Biochemist: A phenylalanine sits among arginines on a helix of our target, the chi subunit of DNA polymerase III from Gammaproteobacteria, with a strand alongside. The binder is a nanobody, numbered sequentially along its chain.

Target sequence: MTRIDFYLLSSKHANASERTACRLAEKAYNLRHAIYIHTGSQQRTAQMDNLLWTFRDGSFIPHQMHGQDESHNSPVIIGHQTSPDEELTTHHQLLINLDQTVPSFFSRFERVAEIVSADEQQRQAARERFRFYRERGYELETHELAG

Starting nanobody: QVQLVESGGGLVQPGGSLRLSCAASGSIAGRLFFGWYRQAPGKQRELVAHILLFEDTYYADSVKGRFTISRDNAKNTVYLQMNSLKPEDTAVYYCNERKSISGDPNSVDPNGKNSWGQGTQVTVSS

Predicted structure:
């Protein structure tokens, strides 16, 4: 059954959620996990694609946007589609959710990382995502980060 | 790991009120779960009430409408307001903090993701 981790950020910096997603993806990649990062839009997908190259000097995480290469062989895939699963059969270990809603395919993953910024509107959206998981009996854990 | 200290217990007549406090050694903002449990002599420990991240609450049927759980993040304290007390409410009351939850809030994580207070005695007797 999917495990849910909420990452609560204290930083109000605009990129805090995106940079946290990069750090979580790096940790999971170093453990040889396959990762899917779900964004809210094509614009955010492109921003994440670039940020993964630049967020930390000395980091090199092979990654690609969903649909960029037919093979989807990179350990990290970034996307915003509502049904990405036909070509992501190997990327079921970690979903990193940067969107404001729970993606319908979340339960195909072993683990979901929900990132919550200090912004009040994002915290309100996170309250609804938390309730969604709790009402369905998923295992929940929280982590406080500076961001 | 947070340290928890309960206070506010005592002797009270039926129909009376008490307010239990659970003072935490550190910040409680952003913590997932705080619960009040109770254990009467010869009985199993039972969940009385809990409060989650974003302040969703739960109450056992035996206390619903009479007890209110709340948290004050500025004071790092969780409260249990107990009204219309009955002899059946007599027990040691424990405060609990959990780092993770599943579908069963009475489940205790054997890996020590729980913190417990020492307990405070509540006695309801005429």
């Amino acid at each position: 059954m999917t495990r849910i981790d909420f990452y609560l950020l204290s930083s109000k910096h605009a990129n805090a959620s995106e940079r946290t997603a990069c750090r979580l993806a790096e940790k999971a990649y170093n453990l040889r996990h396959a990762i899917y990062i779900h964004t809210g839009s094509q614009q955010r997908t492109a921003q994440m694609d670039n940020l993964l190259w630049t967020f930390r000097d000395g980091s090199f995480i092979p990654h690609q946007m969903h649909g960029q290469d037919e093979s989807h062989n990179s350990p990290v895939i970034i996307g915003h589609q509502t049904s990405p699963d036909e070509e992501l059969t190997t990327h079921h270990q970690l979903l990193i959710n940067l969107d404001q809603t729970v993606p319908s395919f979340f339960s195909r993953f072993e683990r979901v990382a929900e990132i919550v910024s200090a912004d009040e509107q994002q915290r309100q959206a996170a309250r609804e995502r938390f309730r969604f998981y709790r009402e369905r009996g998923y295992e929940l854990e929280t982590h406080e980060l500076a961001g | 790991q947070v340290q928890l200290v309960e206070s506010g217990g005592g002797l009270v007549q039926p129909g009376g009120s008490l307010r239990l406090s659970c003072a935490a050694s550190g910040s409680i903002a952003g913590r997932l779960f705080f619960g009040w449990y109770r254990q009467a002599p010869g009985k199993q420990r039972e969940l009385v009430a809990h409060i989650l991240l974003f302040e969703d609450t739960y109450y056992a049927d035996s206390v619903k409408g009479r007890f209110t759980i709340s948290r004050d993040n500025a004071k790092n304290t969780v409260y249990l307001q107990m009204n219309s007390l009955k002899p059946e409410d007599t027990a040691v009351y424990y405060c609990n903090e959990r780092k993770s939850i599943s579908g069963d809030p009475n489940s205790v994580d054997p890996n020590g993701k729980n913190s417990w207070g020492q307990g405070t005695q509540v006695t309801v007797s005429s």

Structural biologist: That phenylalanine is the target's F130. Nothing here is measured: the structures and all effects on binding are computed predictions.

Biochemist: Take A29R with G103H. The binder's A29, in CDR1, grazes target E144, and its G103, in CDR3, grazes target G137. Keep or toss?

Structural biologist: Toss; predicted binding worsens. R29 still only brushes E144, forming no salt bridge, and H103 has no steady partner. The larger side chains seem to gain nothing, though either could cause the loss.

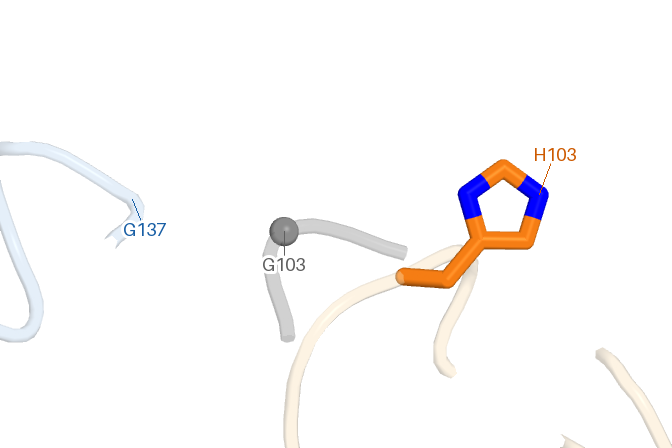
G103H near target G137, with the old side chain gray, the new one orange and target residues blue. Only one of the repeated predictions is pictured each time, with dashes for its possible hydrogen bonds; the text follows the consensus of the predictions, so the two can differ.

Biochemist: Binder L52, in CDR2, rests against target F130 and R134, while S102 in CDR3 skims target E139. Is L52R with S102Y likely to harm binding?

Structural biologist: Yes, likely very harmful. No reliable complex emerges. Arginine would bring positive charge beside R134 and disturb a hydrophobic contact, but the bulky tyrosine may also contribute.

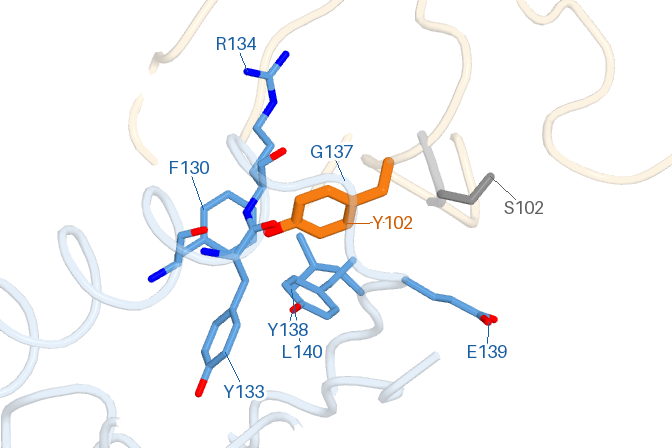
S102Y overlaid on the baseline pose, among target F130, R134, E139 and L140.

Biochemist: Binder L32, in CDR1, lies against target F130 and T142. What affinity change is expected for L32F with S102T, beside target E139?

Structural biologist: A large decrease, with no dependable placement of the binder. A rigid ring may not fit between helix and strand, although threonine's effect cannot be separated out.

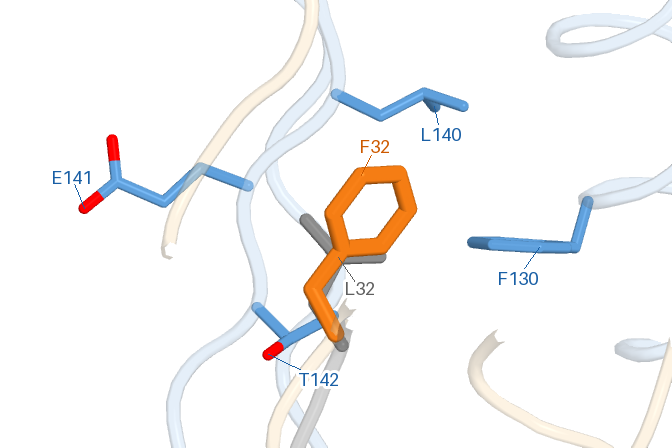
L32F beside target F130, L140, E141 and T142.

Biochemist: Binder I101 touches target L140, and their backbones hydrogen-bond. Is I101L harmful or helpful alongside L52V, at the F130 and R134 contact?

Structural biologist: Very harmful, by prediction, and the binding mode becomes uncertain. Valine shortens the reach toward F130, while leucine lacks the beta branching that favors strand conformations. Either could matter.

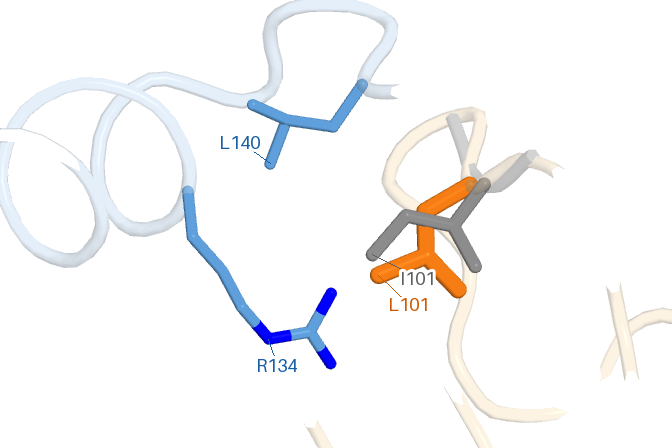
I101L with target R134 and L140.

Biochemist: Binder S100, in CDR3, sits against target E141. Is S100K an upgrade?

Structural biologist: Yes, a predicted upgrade, and it becomes the baseline. K100 keeps that contact and forms salt bridges with target E139 and E141. These glutamates flank L140 on the same side of the chain, so a long, positive side chain plausibly suits them.

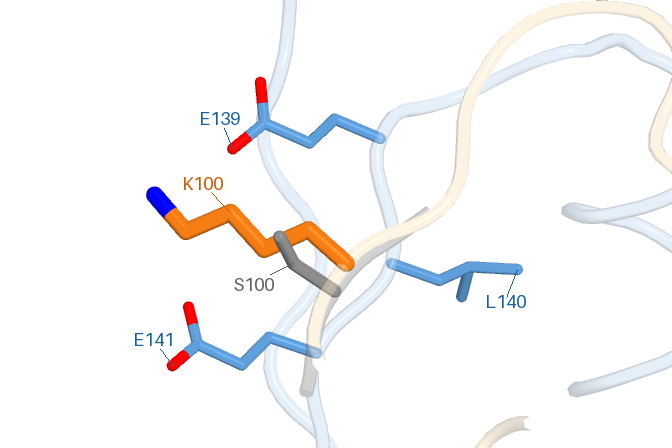
S100K with target E139, L140 and E141.

Biochemist: Binder P105, in CDR3, leans on target R134. How would binding shift with P105I?

Structural biologist: It would probably not shift, so the baseline stays. Isoleucine also leans on R134, while binder S102 loses a contact it now has with target E139. Either nonpolar residue seems adequate against the arginine.

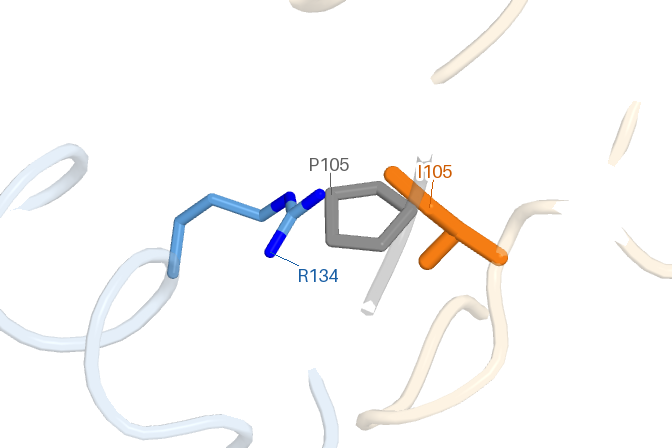
P105I against target R134.

Biochemist: Binder S27, in CDR1, grazes target E144, and F54, in CDR2, covers target A126, R127 and F130. S27W with F54E: keep or toss?

Structural biologist: Toss; predicted binding falls sharply, leaving no trustworthy pose. Glutamate might seem suited to R127, but it probably cannot replace a ring lying across the helix. The tryptophan remains a possible culprit too.

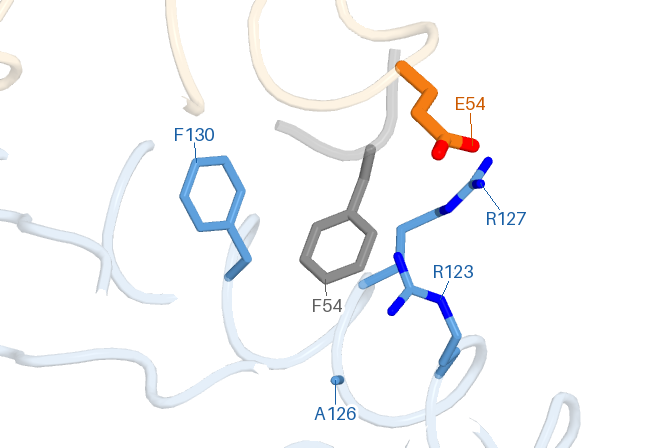
F54E overlaid on the baseline pose, near target R123, A126, R127 and F130.

Biochemist: Binder K100 bridges the target's glutamates, and I101 pairs with target L140. Is K100S with I101L likely to be harmful?

Structural biologist: Yes, likely severely. S100 only brushes L140 and E141, and the salt bridges vanish. L101 keeps the backbone bond but loses its packing against L140. Binder G103 loses the backbone bond it makes to target G137 in the baseline, though F54 gains one to target R127. Undoing the helpful lysine presumably costs something, and leucine may add to that.

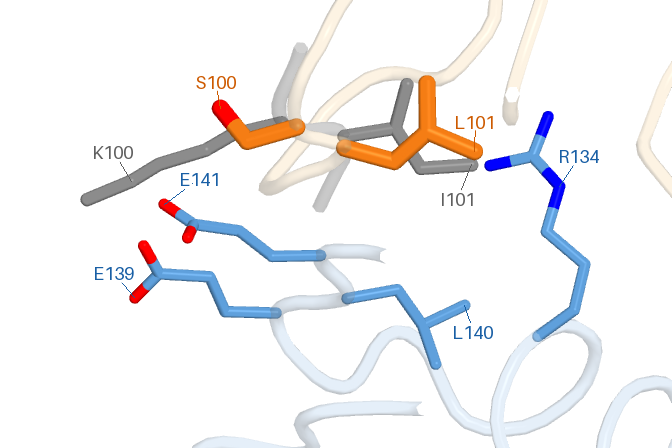
K100S and I101L with target R134, E139, L140 and E141.

Biochemist: In the baseline, binder S102 lies against target E139. What is the expected affinity change for S102A?

Structural biologist: A decrease. Alanine still touches E139, but its neighbors shift: K100 moves its packing from target E141 to E139, I101 loses its packing with L140, and G103 loses its bond to G137. The serine hydroxyl may help hold CDR3 in shape.

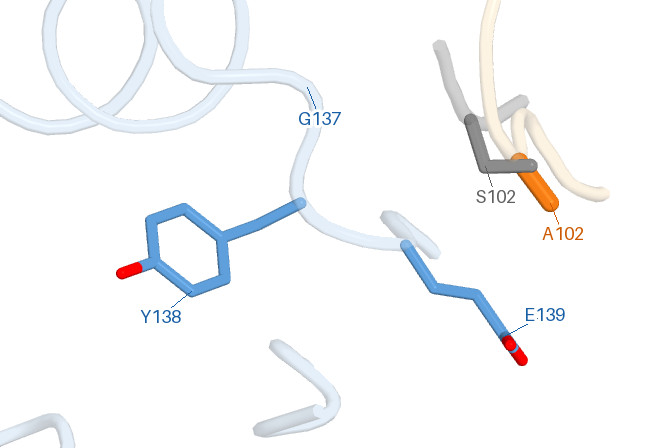
S102A beside target G137, Y138 and E139.

Biochemist: Binder L32 now contacts target F130, L140 and T142, while F54 covers A126, R127 and F130. Is L32M with F54Y harmful or helpful?

Structural biologist: The model finds it very harmful. Y54 keeps the same partners, and M32 additionally reaches target E141. Binder K99 gains a backbone bond to T142, and K100 settles against E139 but loses its E141 salt bridge. That loss may matter, yet the contacts hardly explain so large a drop.

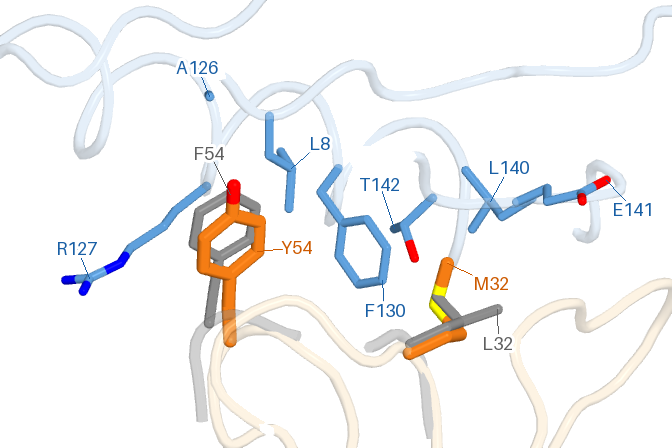
L32M and F54Y with target A126, R127, F130, L140 and T142.

Biochemist: Binder L53, in CDR2, nestles against target L8 and F130, and G103 bonds to the backbone of target G137. Is L53S with G103A an upgrade?

Structural biologist: No, a major predicted downgrade, with no convincing docked structure. A small, polar serine would leave that hydrophobic patch poorly covered, though alanine's share is unknown.

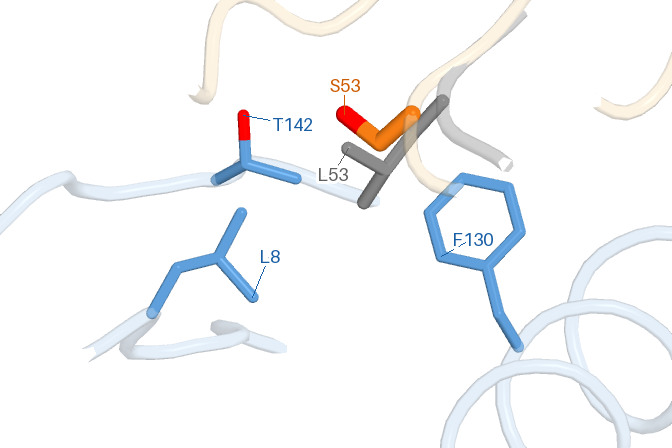
L53S near target L8, F130 and T142.

Biochemist: The backbone of binder G30, in CDR1, hydrogen-bonds to target T142 and E144. How would binding shift with G30R plus G103R, at the G137 contact?

Structural biologist: It would likely weaken. R30 lies against target L8 and E144 and bonds to the backbones of L8 and L145, while R103 merely rests against G137. Both glycines' original bonds disappear, as do K100's salt bridge to E141, L32's contact with L140 and S102's with E139. New backbone bonds from binder F54 and K99 apparently cannot compensate.

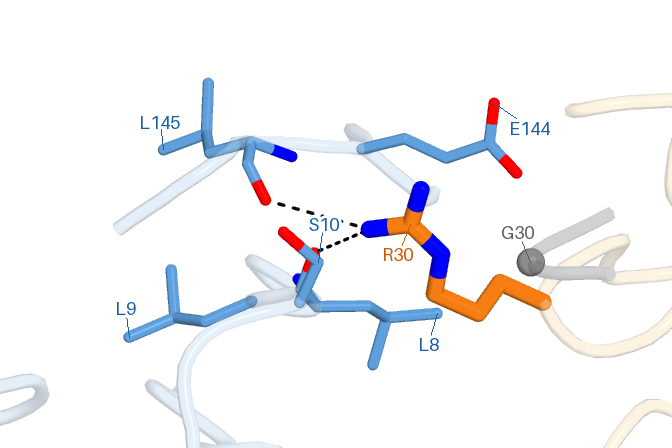
G30R among target L8, L9, S10, E144 and L145.

Biochemist: Binder D56, in CDR2, forms salt bridges with target R131 and R134, and P105 leans on R134. D56Y with P105I: keep or toss?

Structural biologist: Keep; predicted binding improves, and both substitutions join the baseline. Y56 gives up the salt bridges, lies against target R127, F130 and R131, and hydrogen-bonds to the R127 backbone. I105 still touches R134. Since P105I alone looks neutral, tyrosine probably drives the gain, perhaps because covering the helix is worth more than exposed charge pairs.

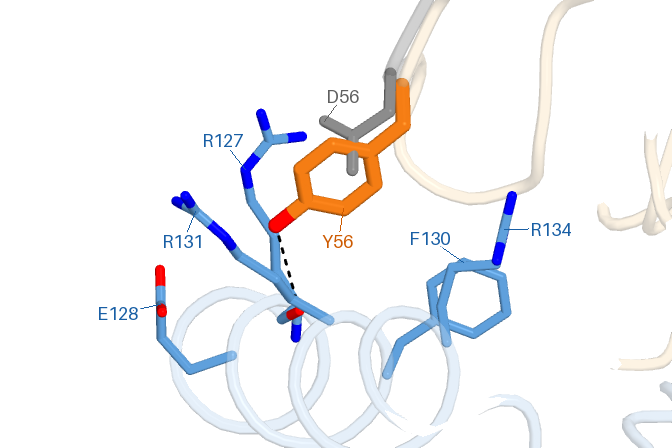
D56Y with target R127, E128, F130, R131 and R134.

Biochemist: Binder L52 still sits against target F130 and R134. Is L52F likely to be harmful?

Structural biologist: Yes, likely very harmful, and no credible pose is found. This substitution stands alone, so hydrophobicity appears insufficient here. The space probably suits leucine's size and shape, which also fits the arginine and valine mutants.

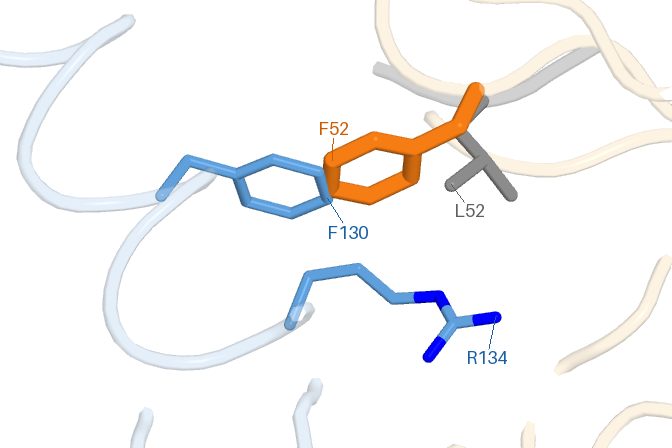
L52F overlaid on the baseline pose, beside target F130 and R134.

Biochemist: Binder I101 and G103 make backbone bonds to target L140 and G137, respectively. What affinity change is expected for I101V with G103S?

Structural biologist: An increase, and both enter the baseline. V101 keeps the bond and the packing with L140, while S103 loses its bond and only grazes G137. Valine preserves beta branching, unlike leucine, but the contacts neither explain the gain nor show which substitution supplies it.

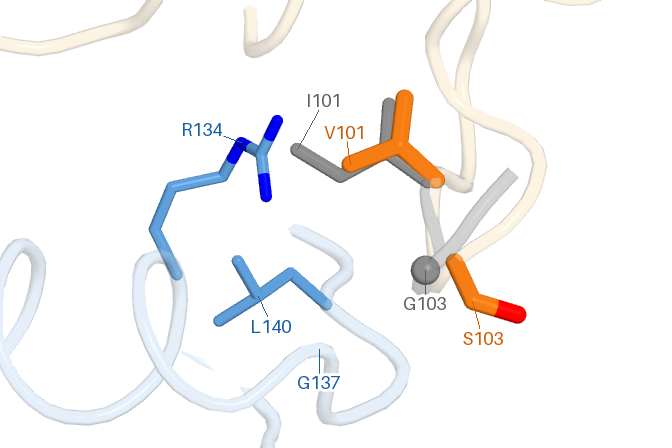
I101V and G103S with target R134, G137 and L140.

Biochemist: Binder G30 hydrogen-bonds through its backbone to target T142. Is G30K harmful or helpful to the complex?

Structural biologist: Very harmful in the prediction, which cannot place the binder reliably. Together with the arginine mutant, this suggests that CDR1 needs glycine's small size or backbone freedom to approach the strand, even with acidic E144 nearby.

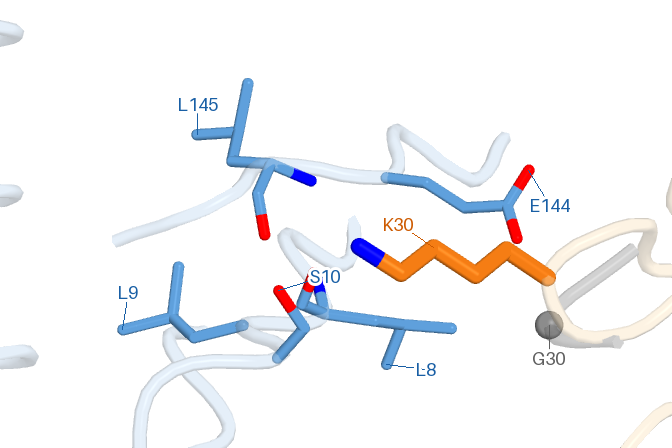
G30K overlaid on the baseline pose, near target L8, S10, E144 and L145.

Biochemist: Binder L32 touches target F130, L140 and T142, and E55, in CDR2, skims target R127. Is L32V with E55I an upgrade?

Structural biologist: No, a steep predicted downgrade, without a well-defined complex. Valine may be too short to span helix and strand, while isoleucine removes a negative charge near R127. Their effects cannot be separated.

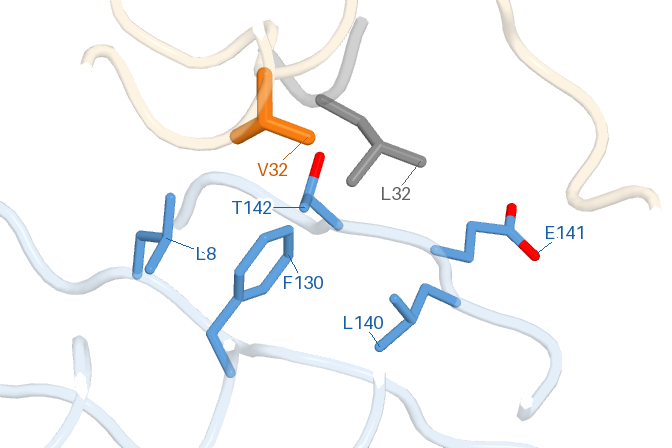
L32V overlaid on the baseline pose, among target L8, F130, L140 and T142.

Biochemist: Which design comes out best overall?

Structural biologist: The one carrying D56Y, S100K, I101V, G103S and P105I. It is predicted to bind far better than the starting nanobody, with a confidently modelled interface.

Final nanobody: QVQLVESGGGLVQPGGSLRLSCAASGSIAGRLFFGWYRQAPGKQRELVAHILLFEYTYYADSVKGRFTISRDNAKNTVYLQMNSLKPEDTAVYYCNERKKVSSDINSVDPNGKNSWGQGTQVTVSS

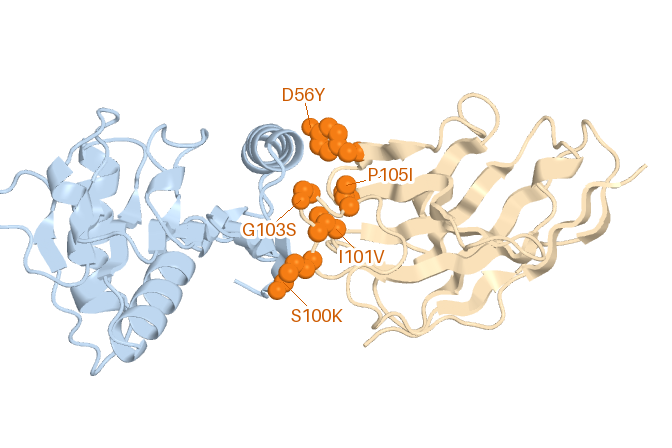
The final complex, with the target pale blue, the binder pale orange and side chains that differ from the start as orange spheres.

Biochemist: So what does this target want from a binder?

Structural biologist: The predictions favor a closely fitted hydrophobic cluster around target F130: leucines at binder positions 32, 52 and 53, phenylalanine at 54, and tyrosine at 56, which also covers target R127 and R131. The support for L32, L53 and F54 is less direct, since they only change in paired substitutions.

Along the target's strand, they favor glycine at binder position 30 to approach T142, lysine at 100 for E139 and E141, a beta-branched residue at 101 pairing with L140, and serine at 102. Serine is acceptable at 103 alongside V101, and either proline or isoleucine serves at 105 against target R134.

They argue against resizing the cluster's side chains, putting charge into it, placing long side chains at 30, or removing the hydroxyl at 102. Opposite charge alone is a poor guide: it appears to pay at position 100, while beside the helix's arginines a well-placed tyrosine is predicted to do better than aspartate.